The binder covered a largely helical, hydrophobic face of its target, a YbaB/EbfC family nucleoid-associated protein from Bacteroidota. All structures and outcomes here came from computation rather than experiment.

Target sequence: MGFFDQMKQLTDMKQKMDEVKKKLDVLEINAENDWVKVTVNGNRRIKNISILKADDTVVLEGKIQAATNEALDKAETLLQTEFASVTKGMFPNMPF

Starting binder, 72 residues: DEMLLPLTPQEEKDLIKILASFVEAPEDLPILREAIKEVKAAKNKREAIAIGIKHIYKFFVASVRRAGEKNQ

Predicted complex (target, then binder):
């Protein structure tokens, strides 16, 4: 694949990125601990918080924070993975 | 191999134009500015494409973040 073809692939990336954004919007990403389950989408929007066990409010707040941060970390990893998949498919011989 | 050759002035201009097309908001202009600086310093065409992909990722991350804010 020559340079002109690779520049064309860069131009086509805009449409591919728009498609990925739509995919990320509908994907569900879950994180759970013994007290709380959190669901986010790939655009880092919180979709649901489920309280599985409620007791000491300070502990519960910590459990919510932990599950939420874990879900958001997974969403960040998913974003990176989706972008890498698109670039690998469009630029199969590039070293990344 | 062609990809190990430097960019011509026209190829550099065309690549920068492609990268500029990813700007959606004023917050993206620093990404473009840095992309232009790196493209002008690229050793060869392969490096220039890698620079382009790197900055398109930054444009993409910013765009995803804006989309999430709109869905509040």
């Amino acid at each position: 694949m020559g340079f002109f073809d690779q520049m064309k692939q860069l131009t086509d990336m805009k449409q591919k990125m728009d498609e990925v954004k739509k995919k990320l919007d509908v994907l569900e990403i879950n994180a759970e601990n013994d007290w709380v389950k959190v669901t986010v989408n790939g655009n880092r929007r919180i979709k649901n918080i489920s309280i599985l066990k409620a007791d000491d409010t300070v502990v519960l707040e910590g459990k919510i924070q932990a599950a939420t941060n874990e879900a958001l970390d997974k969403a960040e990893t998913l974003l990176q993975t989706e972008f890498a998949s698109v670039t690998k498919g469009m630029f199969p011989n590039m070293p990344f | 191999d062609e990809m190990l050759l430097p960019l011509t002035p026209q190829e550099e201009k065309d690549l920068i134009k492609i990268l500029a097309s990813f700007v959606e908001a004023p917050e993206d202009l620093p990404i473009l500015r840095e992309a232009i600086k790196e493209v002008k310093a690229a050793k060869n065409k392969r490096e220039a494409i890698a620079i382009g992909i790197k900055h398109i990722y930054k444009f993409f991350v910013a765009s995803v973040r804006r989309a999430g804010e709109k869905n509040q």

The binder's first helix lay along the target's Phe3 to Lys14, while its third ran from the target's Met94 past Phe83 toward a loop bearing Asn43, Arg44 and Arg45. Each variant carried edits to the binder and was compared with the baseline, the best design so far.

## Variant 1

With aspartate 14 to tyrosine and phenylalanine 22 to serine, predicted binding was impaired. Tyr14 added the target's Phe4 to its Met7 contact, but little Ser22 only grazed the target's Lys14, where the ring had covered Met13 and Lys14. Lost packing may have outweighed the gain.

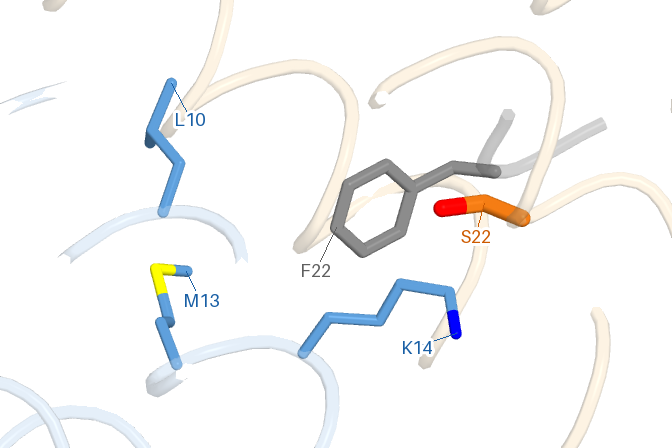
Phenylalanine 22 to serine (old side chain gray, new orange) beside the target's Leu10, Met13 and Lys14 (blue). Here and below, any dashes link polar atoms that lie close in one sampled model; the text follows the consensus of the predictions, so the two can differ.

## Variant 2

Alanine 50 to methionine and valine 64 to serine made modelled binding stronger. Met50 packed against the target's Met94, Pro95 and Phe96, a hydrophobic patch that alanine had hardly reached. Ser64 traded valine's packing on the target's Lys21, Asn43 and Leu79 for a hydrogen bond to Asn43. Either could have helped, and both entered the baseline.

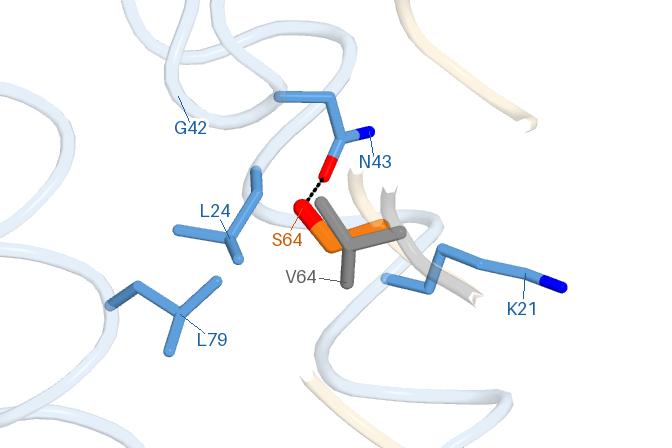
Valine 64 to serine near the target's Lys21, Asn43 and Leu79.

## Variant 3

Carrying phenylalanine 22 to isoleucine and asparagine 71 to leucine, the binder was predicted to bind worse than the baseline. Leu71 settled against the target's Arg45, but Ile22 kept only Lys14, giving up Met13 and Met17. The branched chain apparently lacked the ring's reach.

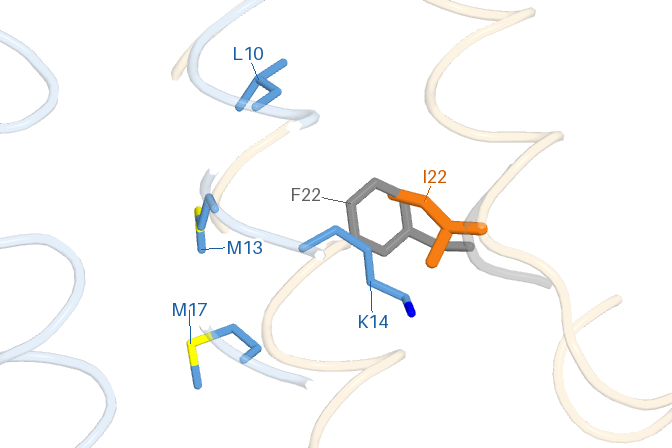
Phenylalanine 22 to isoleucine beside the target's Met13, Lys14 and Met17.

## Variant 4

The form with arginine 46 to lysine and valine 61 to arginine performed better than the baseline in the predictions. Lys46 added the target's Pro95 to its Met94 contact. Where valine had scarcely met the target's Leu79, Arg61 packed against it, formed a salt bridge with Glu76 and made a backbone hydrogen bond with Arg44. Arg61 looked the likelier contributor, though it was not tested alone. Both edits were carried forward.

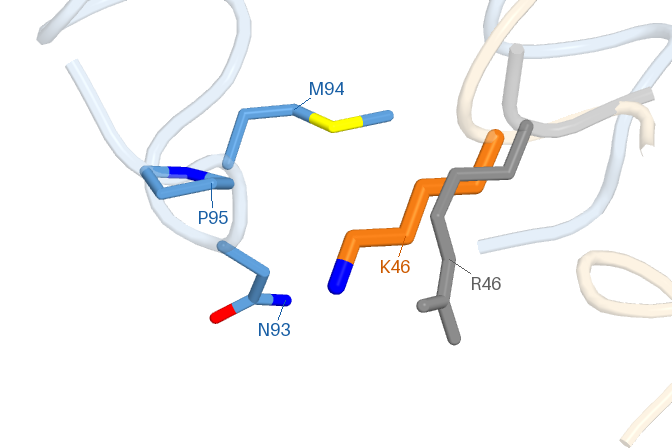
Arginine 46 to lysine beside the target's Met94 and Pro95.

## Variant 5

After glycine 68 to glutamine and glutamine 72 to aspartate, computed binding fell sharply. Gln68 leaned on the target's Arg45, while Asp72 lost that contact despite its complementary charge. The binder's Arg61 and Arg65 also lost their hydrogen bonds to the target's Arg44, suggesting a disturbed fit along this loop.

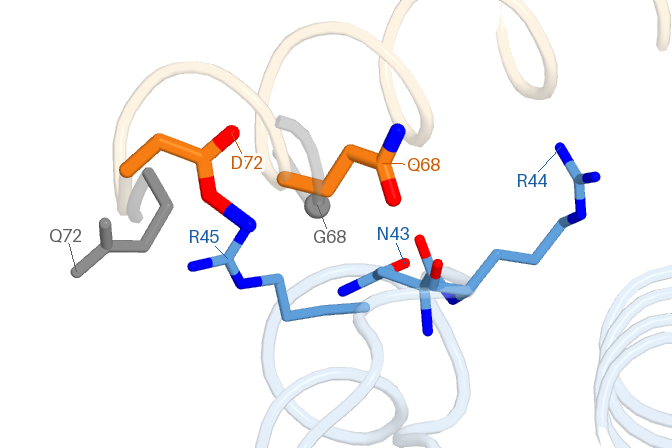
Glycine 68 to glutamine and glutamine 72 to aspartate near the target's Asn43, Arg44 and Arg45.

## Variant 6

Under glutamate 11 to asparagine and isoleucine 53 to asparagine, predicted binding was severely impaired. Asn11 still touched the target's Phe3. Ile53 had nestled among the target's Phe83, Thr87, Phe91 and Phe96, but Asn53 retained only Phe91. An amide probably suited that cluster poorly, since aromatic rings do little to replace its hydrogen bonds with water.

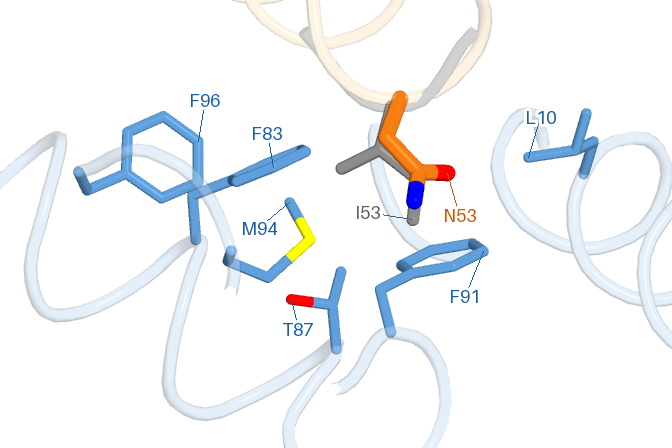
Isoleucine 53 to asparagine among the target's Phe83, Thr87, Phe91 and Phe96.

## Variant 7

Glutamate 11 to leucine and tyrosine 57 to asparagine made modelled binding weaker. Leu11 kept the contact with the target's Phe3. Tyr57 had packed against the target's Gln80 and Phe83; Asn57 hydrogen-bonded to Gln80 and still touched Phe83. The new bond may not have repaid the loss of a broad nonpolar surface.

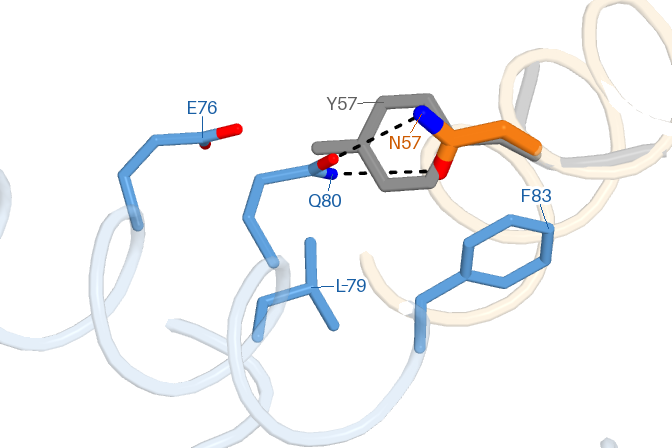
Tyrosine 57 to asparagine beside the target's Gln80 and Phe83.

## Variant 8

Carrying glutamate 2 to proline and isoleucine 56 to valine, the binder was expected to bind much like the baseline. Pro2 gave up a hydrogen bond to the backbone of the target's Phe3, and the shorter Val56 lost Leu10 while keeping Met13 and Phe83. Neither lost contact seemed essential, and the baseline stayed.

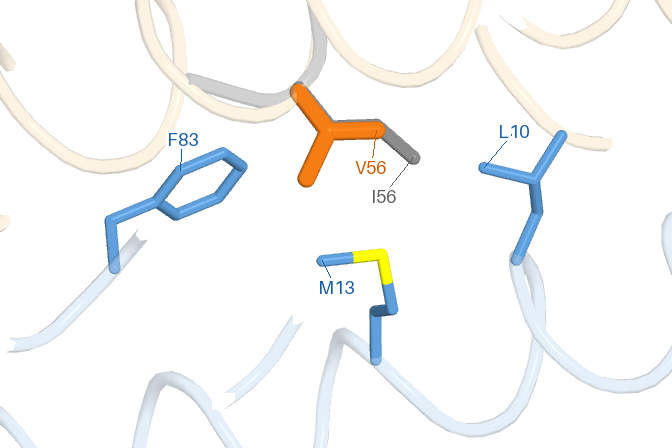
Isoleucine 56 to valine near the target's Leu10, Met13 and Phe83.

## Variant 9

The form with lysine 45 to isoleucine and tyrosine 57 to aspartate performed far worse than the baseline in the model. Ile45 stayed on the target's Phe3, though the binder's Met3 and Leu7 left it. Asp57 lost the target's Gln80 and set a negative charge against Phe83, where shedding water would probably be costly.

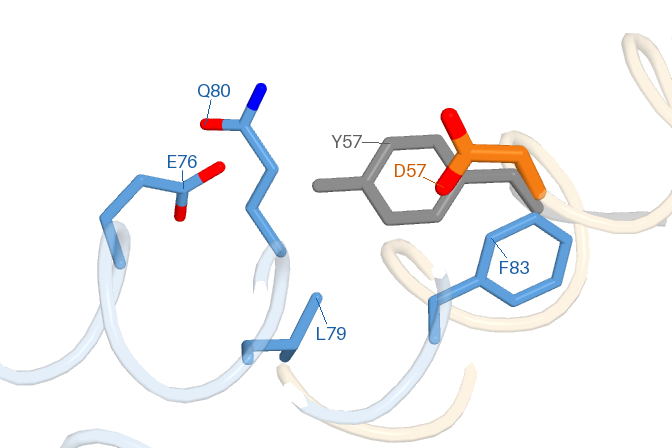
Tyrosine 57 to aspartate near the target's Glu76, Gln80 and Phe83.

## Variant 10

After glutamate 11 to asparagine and tyrosine 57 to isoleucine, computed binding was greatly reduced. Asn11 remained on the target's Phe3. Ile57 exchanged the target's Gln80 for Thr87, and the binder's Ile53 and Ile56 both lost the target's Phe83. Hydrophobicity alone seemed insufficient at position 57, although Asn11, shared with variant 6, may also have hurt.

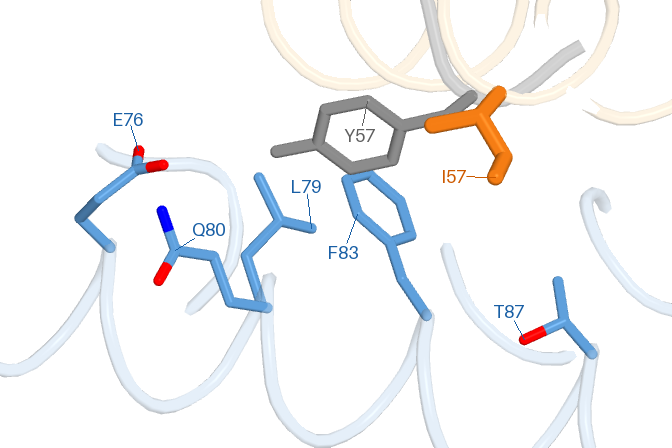
Tyrosine 57 to isoleucine beside the target's Gln80, Phe83 and Thr87.

## Variant 11

With glutamate 11 to isoleucine and isoleucine 53 to methionine, predicted binding was impaired. Ile11 kept the target's Phe3, and Met53 held all of isoleucine's partners while adding Leu10 and Met13. Those contacts did not explain the decline, though losses elsewhere, at the binder's Leu7, Asp14 and Lys46, might have contributed.

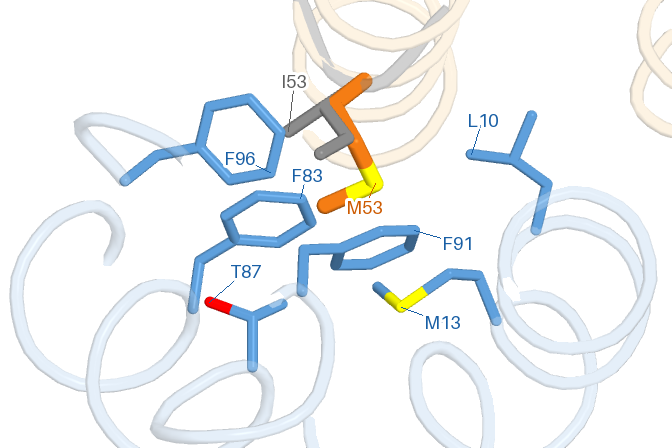
Isoleucine 53 to methionine among the target's Leu10, Met13, Phe83, Thr87, Phe91 and Phe96.

## Variant 12

Tyrosine 57 to leucine and alanine 67 to glutamate left modelled binding about the same. Leu57 kept the target's Phe83 but not Gln80. Glu67 packed against the target's Lys21 and Asn43, reaching further than alanine but approaching the like charge of Asp25. Leucine may have fitted where isoleucine had not, or Glu67 may have offset a loss.

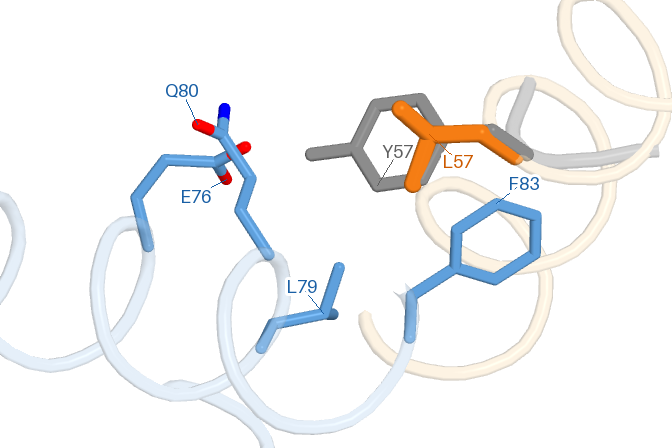
Tyrosine 57 to leucine beside the target's Gln80 and Phe83.

## Variant 13

Carrying glutamate 11 to arginine and isoleucine 49 to valine, the binder was predicted to bind about as well as the baseline. Arg11 still lay against the target's Phe3, suggesting that a long side chain of either charge could serve. Val49 lost the target's Leu10 but retained Phe3, Gln6, Phe91 and Met94.

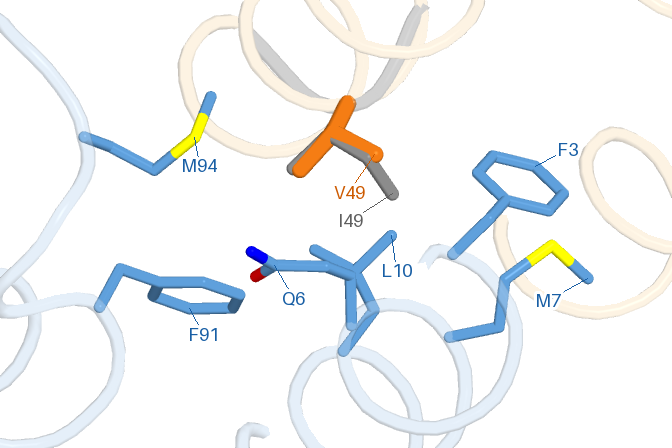
Isoleucine 49 to valine among the target's Phe3, Gln6, Leu10, Phe91 and Met94.

## Variant 14

The form with tyrosine 57 to phenylalanine and phenylalanine 60 to tryptophan performed worse than the baseline in the predictions. Phe57 kept tyrosine's partners and added the target's Leu79. Trp60 left the target's Lys21 and Leu79 for Lys16 and Val86, and hydrogen bonds to the target's Arg44 disappeared. The larger ring may have shifted the binder's helix.

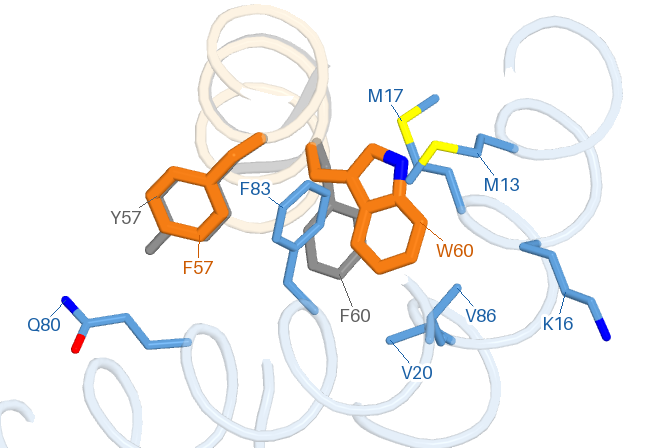
Phenylalanine 60 to tryptophan and tyrosine 57 to phenylalanine near the target's Met17, Val20, Gln80 and Phe83.

## Variant 15

After phenylalanine 22 to methionine and phenylalanine 60 to tyrosine, computed binding dropped steeply. Met22 kept the target's Lys14 but lost Met13. Tyr60 gained a hydrogen bond to the backbone of the target's Leu79 but lost Val20. Its hydroxyl may have been awkward in this mostly nonpolar pocket, though either edit could have been responsible.

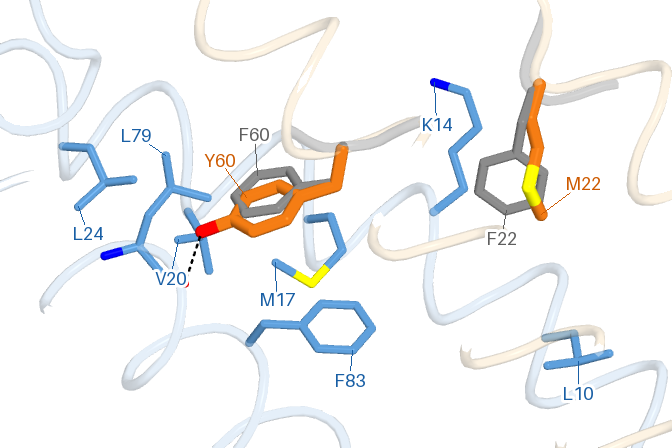
Phenylalanine 60 to tyrosine and phenylalanine 22 to methionine near the target's Lys14, Met17, Val20 and Leu79.

## Variant 16

Under leucine 7 to methionine and lysine 46 to methionine, predicted binding was preserved. The binder's Met7 met the target's Phe3 as leucine had, and Met46 kept the target's Met94 and Pro95. Position 46 seemed to contribute through its nonpolar length more than its charge.

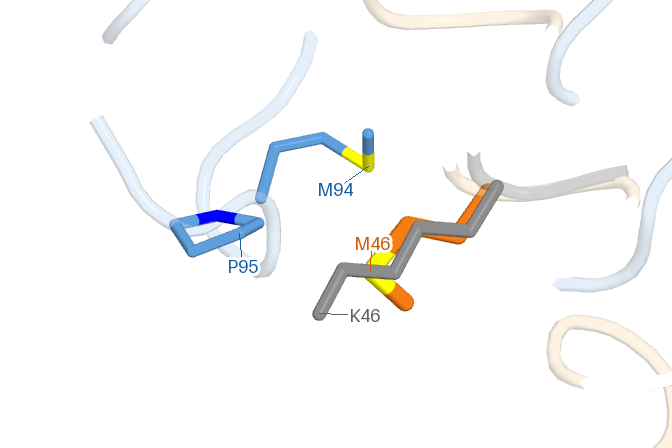
Lysine 46 to methionine beside the target's Met94 and Pro95.

## Variant 17

Methionine 3 to phenylalanine and leucine 7 to valine made little difference to modelled binding. The new ring spread beyond the target's Phe3 to Gly2, Gln6, Asn93 and Met94, while the shorter Val7 lost steady contact. Gain and loss may have cancelled.

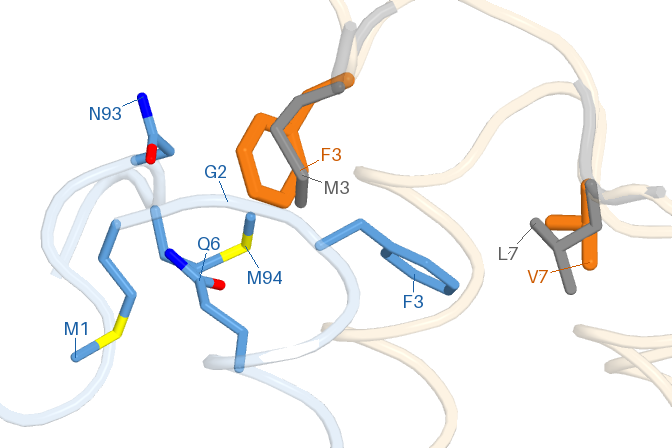
Methionine 3 to phenylalanine and leucine 7 to valine near the target's Gly2, Phe3, Gln6, Asn93 and Met94.

## Variant 18

Carrying leucine 7 to methionine and glutamine 72 to isoleucine, the binder was expected to bind much like the baseline. Its Met7 again rested on the target's Phe3, while Ile72 only brushed Arg45, where glutamine had packed. That terminal contact appeared dispensable.

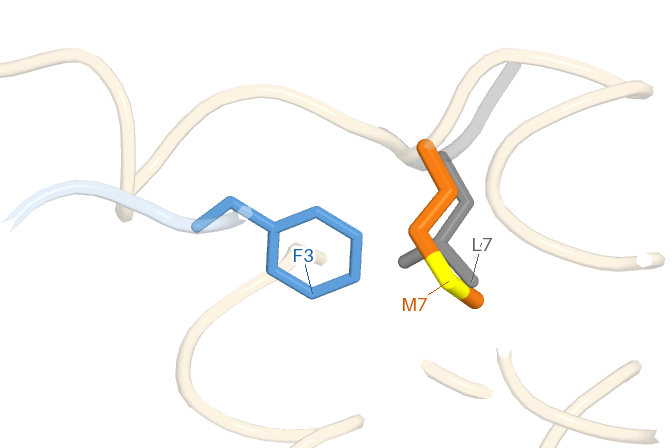
Leucine 7 to methionine beside the target's Phe3.

## What the target wanted

The best design was variant 4, with arginine 46 to lysine, alanine 50 to methionine, valine 61 to arginine and valine 64 to serine. Its modelled interface was confident, and it was predicted to bind far better than the starting binder.

Final binder: DEMLLPLTPQEEKDLIKILASFVEAPEDLPILREAIKEVKAAKNKKEAIMIGIKHIYKFFRASSRRAGEKNQ

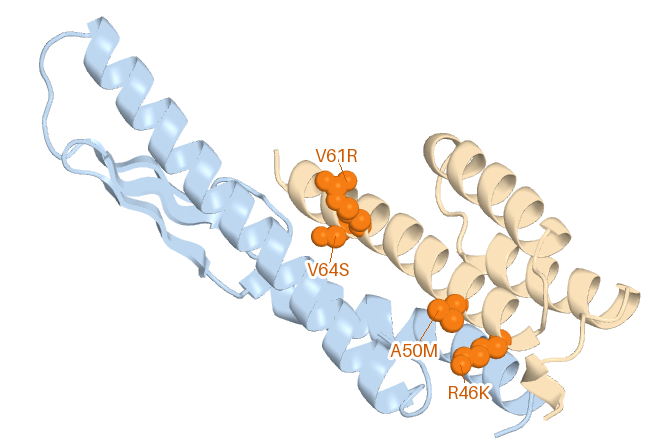
The final complex, with the target pale blue, the binder pale orange and side chains changed from the start as orange spheres.

Because edits came in pairs, preferences at single positions remained inferences. The predictions favored a hydrophobic core: the binder's Phe22 against the target's Met13 and Lys14, Ile53 among Phe83, Phe91 and Phe96, Tyr57 or perhaps leucine over Phe83, and Phe60 between Met17 and Leu79. Binder positions 49 and 56 accepted isoleucine or valine, and the binder's tips tolerated several changes.

Around that core, the predictions favored long side chains at binder positions 46 and 50 against the target's Met94 and Pro95. They also favored polar partners near the target's other loop, with the binder's Arg61 pairing with Glu76, and its Ser64 and Arg65 hydrogen-bonding to Asn43 and Arg44. They argued against replacing the binder's Phe22, enlarging its Phe60, putting small polar residues at 53 or 57, or disturbing the hydrogen bonds to the target's Arg44.